Designing an antibody Fv against a halobacterial output domain-containing protein

The target, from Pseudoalteromonas and possibly one domain of the full protein: MEVRFEKTSIITLESLREPVLSEVSDALYALQAAPNIEALVSVLGDDVELVDDMHFNIAIKLNYQHVAACLKVELKNNEEVIVTLNSYD

The starting antibody: VH: QVQLQQSGSEMARPGASVKLPCKASGDSSFLDVYHWVKQRHGHGPEWIGNIYPQIFYINYAEKFKNKVTLTVDRSSRTVYMHLSRLTSEDSAVYYCTRYSGLTYSQYWGQGTSLTVSS VL: DILMTQTPLSLPVSLGDQASISCRSSQNLLESDGYSYLEWYLQRPGQSPKLLIYKVSNRYSGVPDRFSGSGSGTDFTLKISRVEAEDLGIYYCFQQYDDYYTFGGGTKLEIK

Folding the sequences together gives this model.
């Protein structure tokens, strides 16, 4: 899927540091490589939370399921999404 | 001090492909986003796309999605722009720029002049 | 895509004049954080564009205070209070709404 970030998320992306940076990068790779949400769920499993027909979330988990960040995804069409990135320190 | 090193001139034939380098010297973290801008002689600049060197996120303008591929070599701190199926309309100066939305720091390469001709 | 329309296309001036350049977007550029991410660039012949103004009204480091930006929504203005020879060239507005990026068509500031 084609990914674009909500503007405030660009600033958050620039502030990321390890270990969260690599986990966000891996989630973004999976999101971009997936042709649709069904394929994404087959790769990421329970890290994907469906919200409604046009919205889903990807949890960024560190060791032992600590959620350090979240990608909030809005489907604009079948191939394009707008993403908001929240970092929880 | 960050410097962006681009090749000065590139020549190619129609139908060929070219790979334009943008080498970042002095950028120890290599974290900020890199943008590419096209400017044809006598025309305004056009945004092509951007790439985050440390994150799997690449963004293209719609016009360039089927023309351009951006890649990065982290070990050499070099961003590449790949142009395919070249035509005379691809003849332009191509700038790379490093930009931070946090500090608004901005660095421009001097541009690569690409000439596509028989 | 978001279209950016600049007026005028050419602005002839005498040195010391005030200059005013307009940029209009095809949609509102206000982000959810309350800012519009609109920038102004100057390109002199044979050079890359140089950032002058970011987030509508903030001068970039080293930019003289004779440059000022204003506007909101879809309408933005760059003003030069006293034009100097180094200010001649082509001015571009540039927008970054939700990771969409568009330059304006340009305004050439030139001597009468």
């Amino acid at each position: 899927m084609e990914v674009r970030f909500e503007k405030t998320s660009i600033i958050t992306l620039e502030s990321l540091r390890e270990p969260v940076l690599s986990e966000v990068s891996d989630a973004l790779y999976a999101l971009q490589a997936a042709p649709n949400i069904e394929a994404l769920v087959s790769v990421l499993g329970d890290d994907v939370e469906l919200v409604d027909d046009m919205h889903f979330n990807i949890a960024i988990k560190l060791n032992y399921q600590h959620v350090a960040a979240c990608l909030k995804v809005e489907l604009k069409n079948n191939e394009e999404v707008i993403v908001t990135l929240n970092s929880y320190d | 001090q960050v410097q962006l090193q681009q090749s000065g001139s590139e020549m190619a034939r129609p139908g060929a492909s070219v790979k334009l380098p943008c080498k970042a010297s002095g950028d120890s973290s290599f974290l900020d986003v890199y943008h590419w801008v096209k400017q044809r002689h006598g025309h305004g600049p056009e945004w092509i796309g951007n790439i985050y060197p440390q994150i799997f996120y690449i963004n293209y303008a719609e016009k360039f999605k089927n023309k351009v591929t951006l890649t990065v070599d982290r070990s050499s701190r070099t961003v590449y722009m790949h142009l395919s199926r070249l035509t005379s309309e691809d003849s332009a100066v191509y700038y790379c720029t490093r930009y931070s939305g946090l500090t608004y720091s901005q660095y421009w390469g001097q541009g690569t002049s690409l000439t596509v001709s028989s | 895509d978001i279209l950016m329309t600049q007026t005028p296309l050419s602005l002839p001036v005498s040195l010391g004049d005030q200059a005013s350049i307009s940029c209009r977007s095809s949609q509102n550029l206000l982000e959810s954080d309350g800012y519009s991410y609109l920038e102004w660039y100057l390109q002199r012949p044979g050079q890359s564009p140089k950032l002058l103004i970011y987030k509508v009204s903030n001068r970039y480091s080293g930019v003289p205070d004779r440059f000022s930006g204003s506007g909101s929504g879809t309408d933005f203005t760059l003003k030069i209070s006293r034009v100097e020879a180094e200010d001649l060239g082509i001015y571009y507005c540039f927008q970054q709404y939700d990771d969409y990026y568009t330059f304006g068509g340009g305004t050439k500031l030139e001597i009468k």

Binder residues carry H: for the heavy chain or L: for the light, numbered sequentially along each chain rather than by an antibody scheme. Unprefixed residues are the target's. Nothing here is measured: all structures and effects on binding are computed.

The site runs from a strand (Glu2 to Phe5), through loop residue Glu6, into a helical stretch (Lys7 to Ser15), and takes in helical Ser25, Tyr29 and Gln32. Initially, CDR-H2 lies against the strand, Leu13 and those last three residues. CDR-H3 meets Ile11 and Glu14, while the light chain gathers around Arg4 to Thr8.

1. Carrying H:Ile55Glu/L:Asp98Tyr, the binder is predicted to be greatly impaired relative to the starting design, which stays the best. H:Ile55 in CDR-H2 rests against Leu13 and Ser25, while L:Asp98 in CDR-L3 hydrogen-bonds to the Lys7 backbone. The mutant cannot be placed reliably, but a charge against greasy Leu13 is a plausible cost.

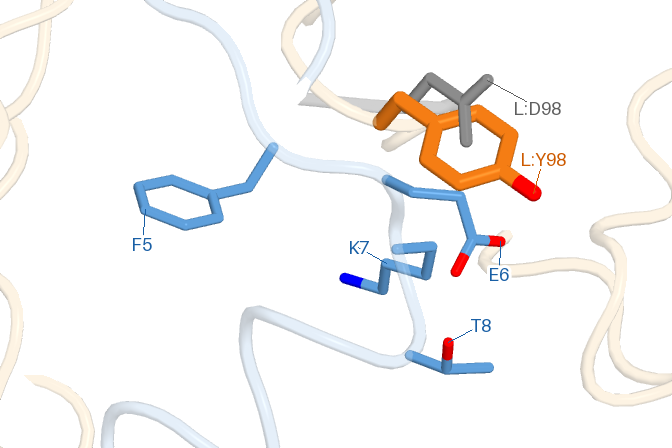
L:Asp98Tyr overlaid on the earlier pose near Glu6 and Lys7, with the old side chain gray, the new one orange and target residues blue. Only one of the repeated predictions is pictured each time, with dashes for its possible hydrogen bonds; a bond that most other predictions lack is treated as absent in the text.

2. H:Tyr57Leu/L:Ser32Asp probably impairs binding severely and is dropped. H:Tyr57 in CDR-H2 covers Val3 and Phe5 and hydrogen-bonds to the Val3 backbone, which a leucine side chain cannot do. In CDR-L1, aspartate replaces a hydrogen-bond partner of Glu6 with a like charge. With no trustworthy pose, either change could be responsible.

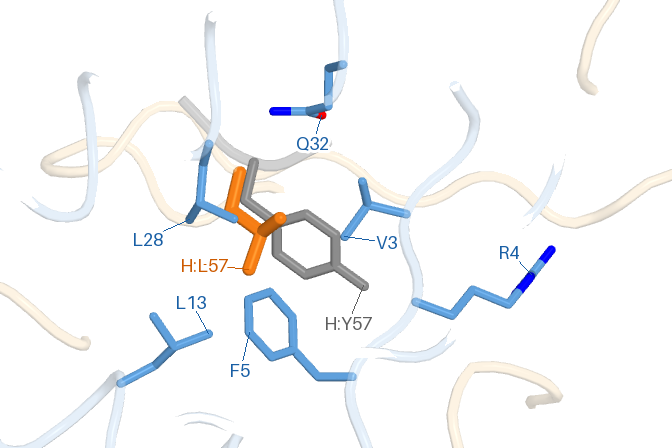
H:Tyr57Leu overlaid on the earlier pose near Val3, Arg4 and Phe5.

3. H:Phe30Thr/H:Ile55Val/H:Gly101Glu/L:Glu31Tyr likely makes a tighter binder, and all four substitutions are kept. In CDR-H3, H:Glu101 retains glycine's backbone hydrogen bond to Glu14 and adds a salt bridge to Lys7 and contact with Ile10, though its charge sits near Glu14. In CDR-L1, L:Tyr31 replaces an acid close to Glu6 with a ring that lies along Glu6, Lys7 and Thr8, hydrogen-bonding to Glu6 and the Lys7 backbone. H:Val55 adds contact with Leu28, and H:30 has no lasting contact either way. Better charge matching may outweigh hydrogen bonds lost elsewhere, but no substitution is isolated.

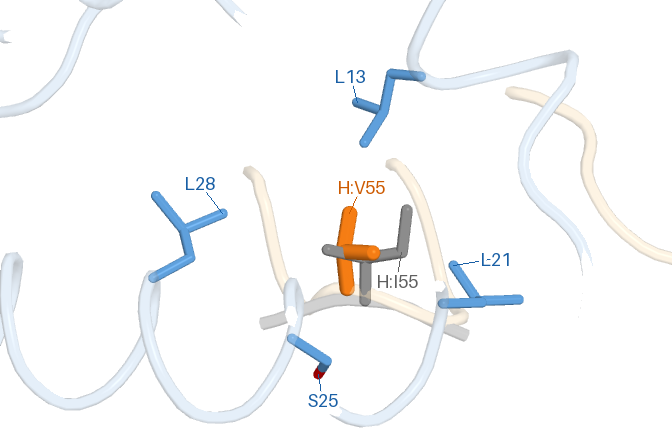
H:Ile55Val beside Leu13, Ser25 and Leu28.

4. Should H:Phe56Asp/L:Tyr31Leu be adopted, the target is expected to be held more weakly, so mutant 3 remains the best design so far. H:Asp56 gains a backbone hydrogen bond to Gln32, which phenylalanine now only grazes. L:Leu31, however, keeps just the Lys7 contact, and losing tyrosine's hydrogen bonds may explain the decline.

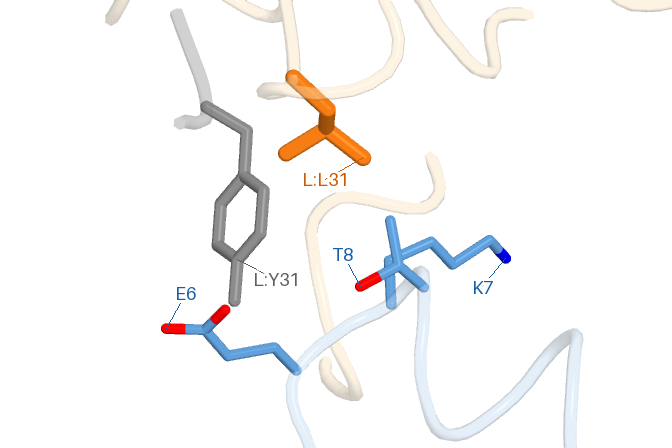
L:Tyr31Leu beside Glu6, Lys7 and Thr8.

5. Benchmarked against mutant 3, H:Phe56Asn/H:Leu102Lys ranks higher for predicted binding and becomes the best design so far. H:Leu102 in CDR-H3 leans on Glu14 and Ser15; lysine lies along Ile11 and Glu14 and hydrogen-bonds to Ser15. Its long hydrocarbon stem and polar tip seem suited to this mixed surface. H:56 only brushes Gln32 before and after, though shedding an underused ring could also help.

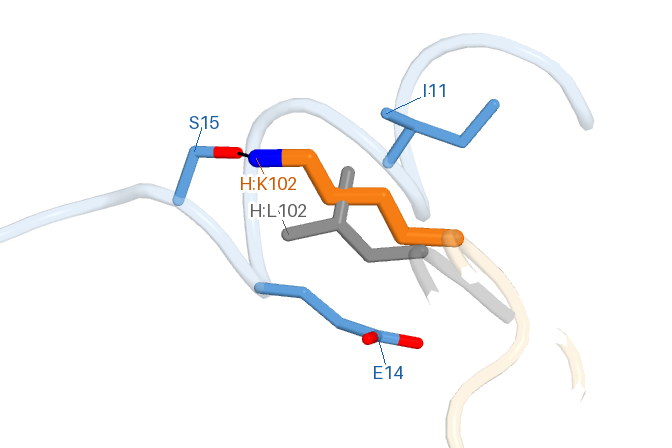
H:Leu102Lys beside Ile11, Glu14 and Ser15.

6. H:Tyr57Phe/L:Tyr97Asp in the binder: likely a far poorer binder than mutant 5, and not retained. H:Tyr57 now spans Val3 to Phe5 and hydrogen-bonds to the Phe5 backbone. Phenylalanine keeps the ring but lacks the hydroxyl, suggesting that this bond matters. Yet the mutant's pose is uncertain, and L:Tyr97, which merely skims Lys7, might support CDR-L3.

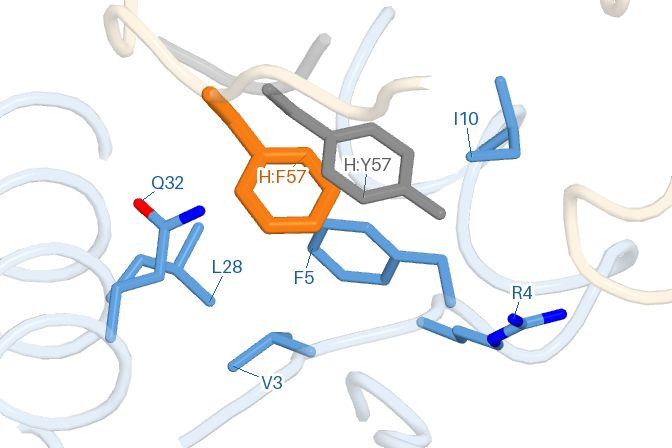
H:Tyr57Phe beside Val3, Arg4 and Phe5.

7. Carrying H:Tyr57Asp/H:Ser100Gly/L:Tyr31Pro/L:Tyr97Met, the binder is predicted to be much weaker than mutant 5, and the set is dropped. It removes the tyrosines lying on the strand and on Glu6 and Lys7, along with the hydroxyl by which H:Ser100 bonds to Glu14. No dependable pose emerges, and the costs cannot be separated.

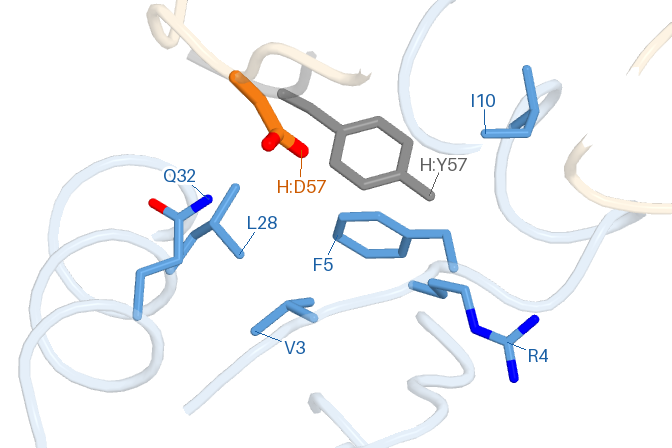
H:Tyr57Asp overlaid on the earlier pose near Val3, Arg4 and Phe5.

8. H:Tyr52Glu/H:Val55Ile/L:Ser32Val/L:Tyr101Leu probably impairs binding greatly, leaving mutant 5 ahead. H:Tyr52 in CDR-H2 rests on Ile10, an unpromising neighbour for a carboxylate. Isoleucine is a mild change beside Leu13, and the two light-chain residues have only glancing contacts with Glu6 and Lys7. Suspicion falls on H:52, but there is no reliable pose to confirm it.

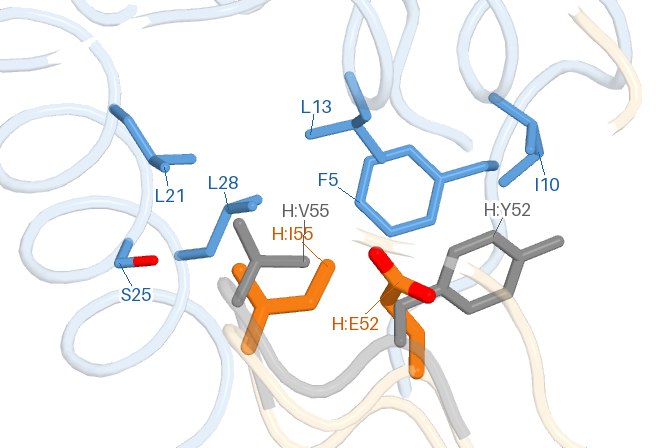
H:Tyr52Glu and H:Val55Ile among Ile10, Leu13, Ser25 and Leu28.

9. H:Tyr52Lys/L:Ser32Leu likely makes a much looser binder than mutant 5 and is discarded. Lysine hardly reaches Ile10, and L:Leu32 loses serine's faint contact with Glu6. Both charges at H:52 have now accompanied large losses, suggesting a need for a broad, uncharged side chain, although L:32 changes both times too.

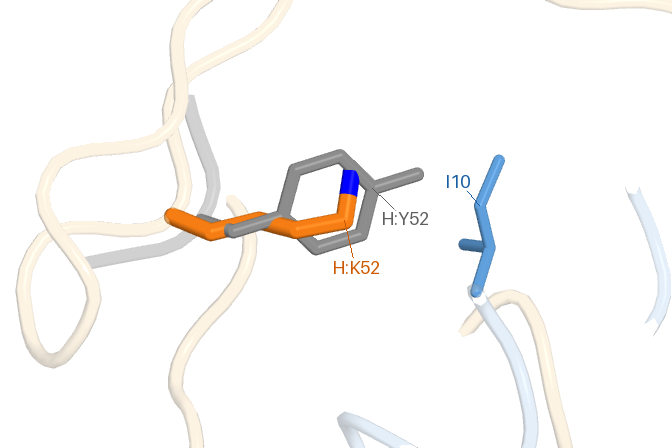
H:Tyr52Lys beside Ile10.

10. Should H:Tyr52Leu/H:Lys102Met/L:Tyr97Ala/L:Tyr101Trp be adopted, the predicted hold on the target is weaker, so mutant 5 stands. H:Leu52 only grazes Ile10 and Leu13. H:Met102 keeps the Ile11 and Glu14 contacts but loses the Ser15 hydrogen bond. In CDR-L3, L:Ala97 still skims Lys7, while L:Trp101 loses touch. The heavy-chain losses offer the simplest explanation.

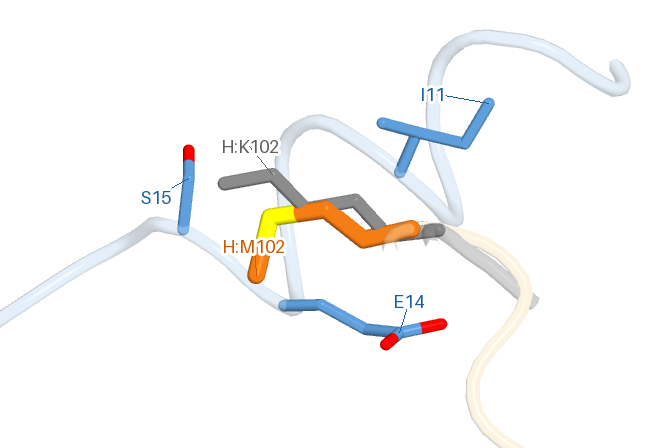
H:Lys102Met beside Ile11, Glu14 and Ser15.

11. Benchmarked against mutant 5, H:Gln54Glu/H:Tyr57Ser ranks far lower for predicted binding and is set aside. H:Gln54 in CDR-H2 rests on Leu21, where a charge may be unwelcome. Serine has a hydroxyl, but presumably lacks tyrosine's reach and the surface to cover the strand. The mutant's placement is too uncertain to check either idea.

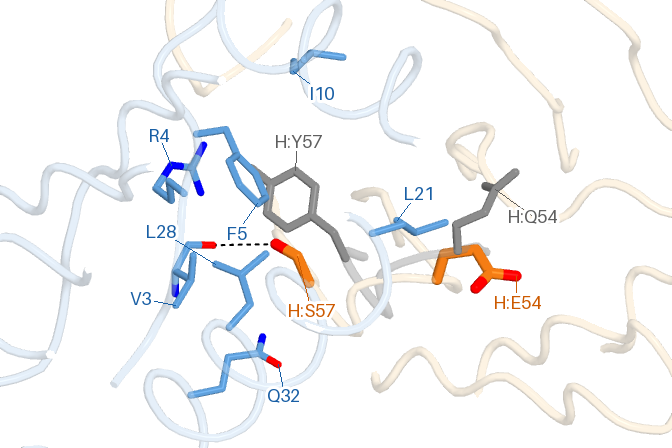
H:Gln54Glu and H:Tyr57Ser with Val3, Arg4, Phe5 and Leu21.

12. H:Val33Ala/L:Asp99Glu in the binder: likely a better binder than mutant 5, and both are carried forward. In CDR-L3, the longer glutamate settles against Arg4, which aspartate only brushes. In CDR-H1, alanine gives up a marginal Glu14 contact, while nearby H:Leu31 gains Leu16 and Leu21. The smaller residue may let that loop settle against these hydrophobic side chains.

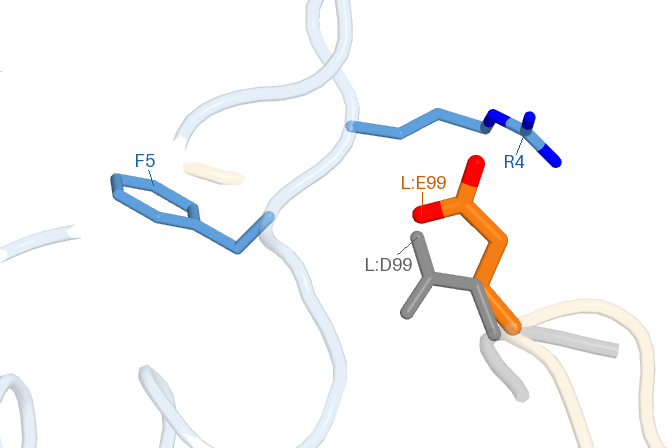
L:Asp99Glu beside Arg4 and Phe5.

13. Carrying H:Asn56Met/L:Tyr31Arg, the binder is predicted to be greatly impaired against mutant 12, which stays the best design so far. L:Arg31 forms a salt bridge with Glu6 and still touches Lys7, but loses tyrosine's close fit against Glu6 and its bond to the Lys7 backbone. H:Met56 lacks the backbone hydrogen bond that asparagine now makes to Gln32, and H:Leu31 leaves Leu16. The new charge pair apparently cannot repay these losses.

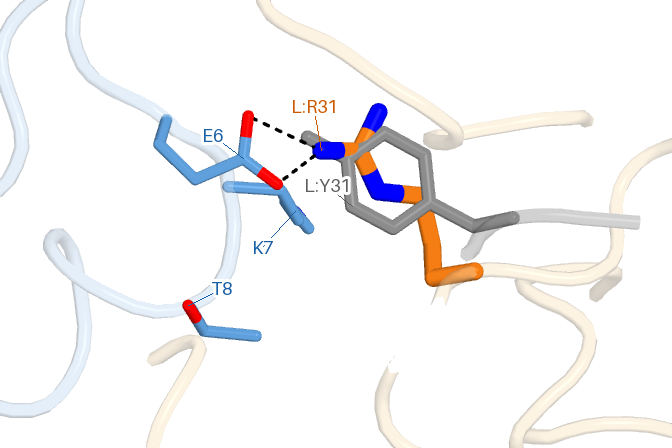
L:Tyr31Arg beside Glu6, Lys7 and Thr8.

14. H:Tyr52Val/H:Lys102Ala probably weakens binding sharply relative to mutant 12 and is dropped. Tyrosine covers Ile10 and Leu13, whereas valine scarcely meets Leu13. Alanine only skims Ile11 and Glu14, losing lysine's hydrogen bonds to Glu14 and Ser15, and H:Leu31 again leaves Leu16. Both replacements seem too short to reach the helix properly.

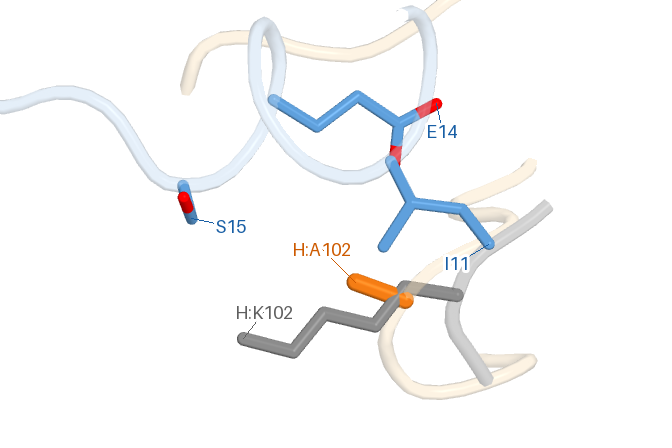
H:Lys102Ala beside Ile11, Glu14 and Ser15.

15. H:Leu31Trp/H:Tyr57Met/L:Tyr37Ala/L:Tyr101Glu likely makes a far looser binder, so mutant 12 is retained. Tryptophan may crowd leucine's place against Glu14, Leu16 and Leu21. Methionine cannot reproduce the hydroxyl bond to the Phe5 backbone, and two tyrosines around Lys7 disappear, L:Tyr37 being the closer contact. Without a credible pose, the causes remain unresolved.

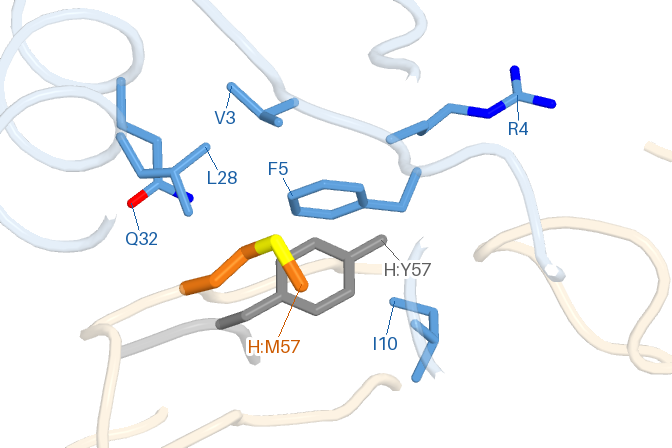
H:Tyr57Met beside Val3, Arg4 and Phe5.

16. Should H:Val55Ile/L:Glu99Asp be adopted, the target is expected to be held about equally tightly, and mutant 12 stays. H:Ile55 adds Ser25 and Leu28 to valine's Leu13 contact, and L:Asp99 keeps touching Arg4 while forming a salt bridge, but H:Gln54 loses Leu21. Either both positions tolerate these close relatives or their effects cancel.

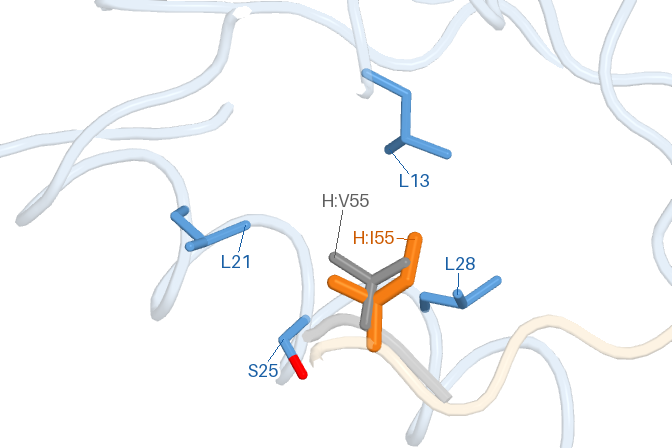
H:Val55Ile beside Leu13, Leu21, Ser25 and Leu28.

The best design overall is mutant 12, predicted to bind far better than the start, with a confidently modelled interface. It carries H:Phe30Thr/H:Val33Ala/H:Ile55Val/H:Phe56Asn/H:Gly101Glu/H:Leu102Lys/L:Glu31Tyr/L:Asp99Glu.

Its sequence: VH: QVQLQQSGSEMARPGASVKLPCKASGDSSTLDAYHWVKQRHGHGPEWIGNIYPQVNYINYAEKFKNKVTLTVDRSSRTVYMHLSRLTSEDSAVYYCTRYSEKTYSQYWGQGTSLTVSS VL: DILMTQTPLSLPVSLGDQASISCRSSQNLLYSDGYSYLEWYLQRPGQSPKLLIYKVSNRYSGVPDRFSGSGSGTDFTLKISRVEAEDLGIYYCFQQYDEYYTFGGGTKLEIK

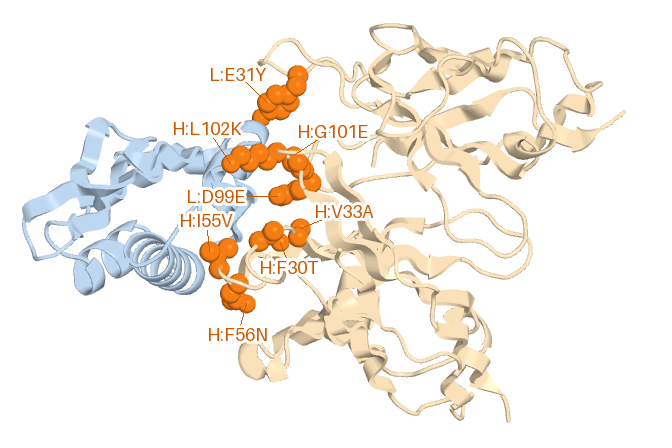
The final complex, target pale blue and binder pale orange, with side chains that differ from the start as orange spheres.

Because every mutant combines substitutions, the preferences of single positions are inferences. The predictions favor three tyrosines: H:57 lying on Arg4 and Phe5 and bonding to the strand's backbone, H:52 covering Ile10 and Leu13, and L:31 fitting along Glu6 and Lys7. Every mutant that replaces one of these tyrosines is predicted to bind worse.

Along the helix, they favor glutamate at H:101 for Lys7, serine at H:100 for Glu14, and a long, polar-tipped lysine at H:102 for Ile11 and Ser15. The hydrophobic surface appears to suit valine or isoleucine at H:55 against Leu13, and leucine at H:31 against Leu16 and Leu21, with a small residue at H:33. Asparagine serves at H:56 beside Gln32, and either acid appears acceptable at L:99 beside Arg4.

The predictions disfavor charges facing Ile10 or Leu13, acids in CDR-L1 close to Glu6, shortened side chains at H:52 or H:102, and trading a well-fitted tyrosine for a salt bridge alone.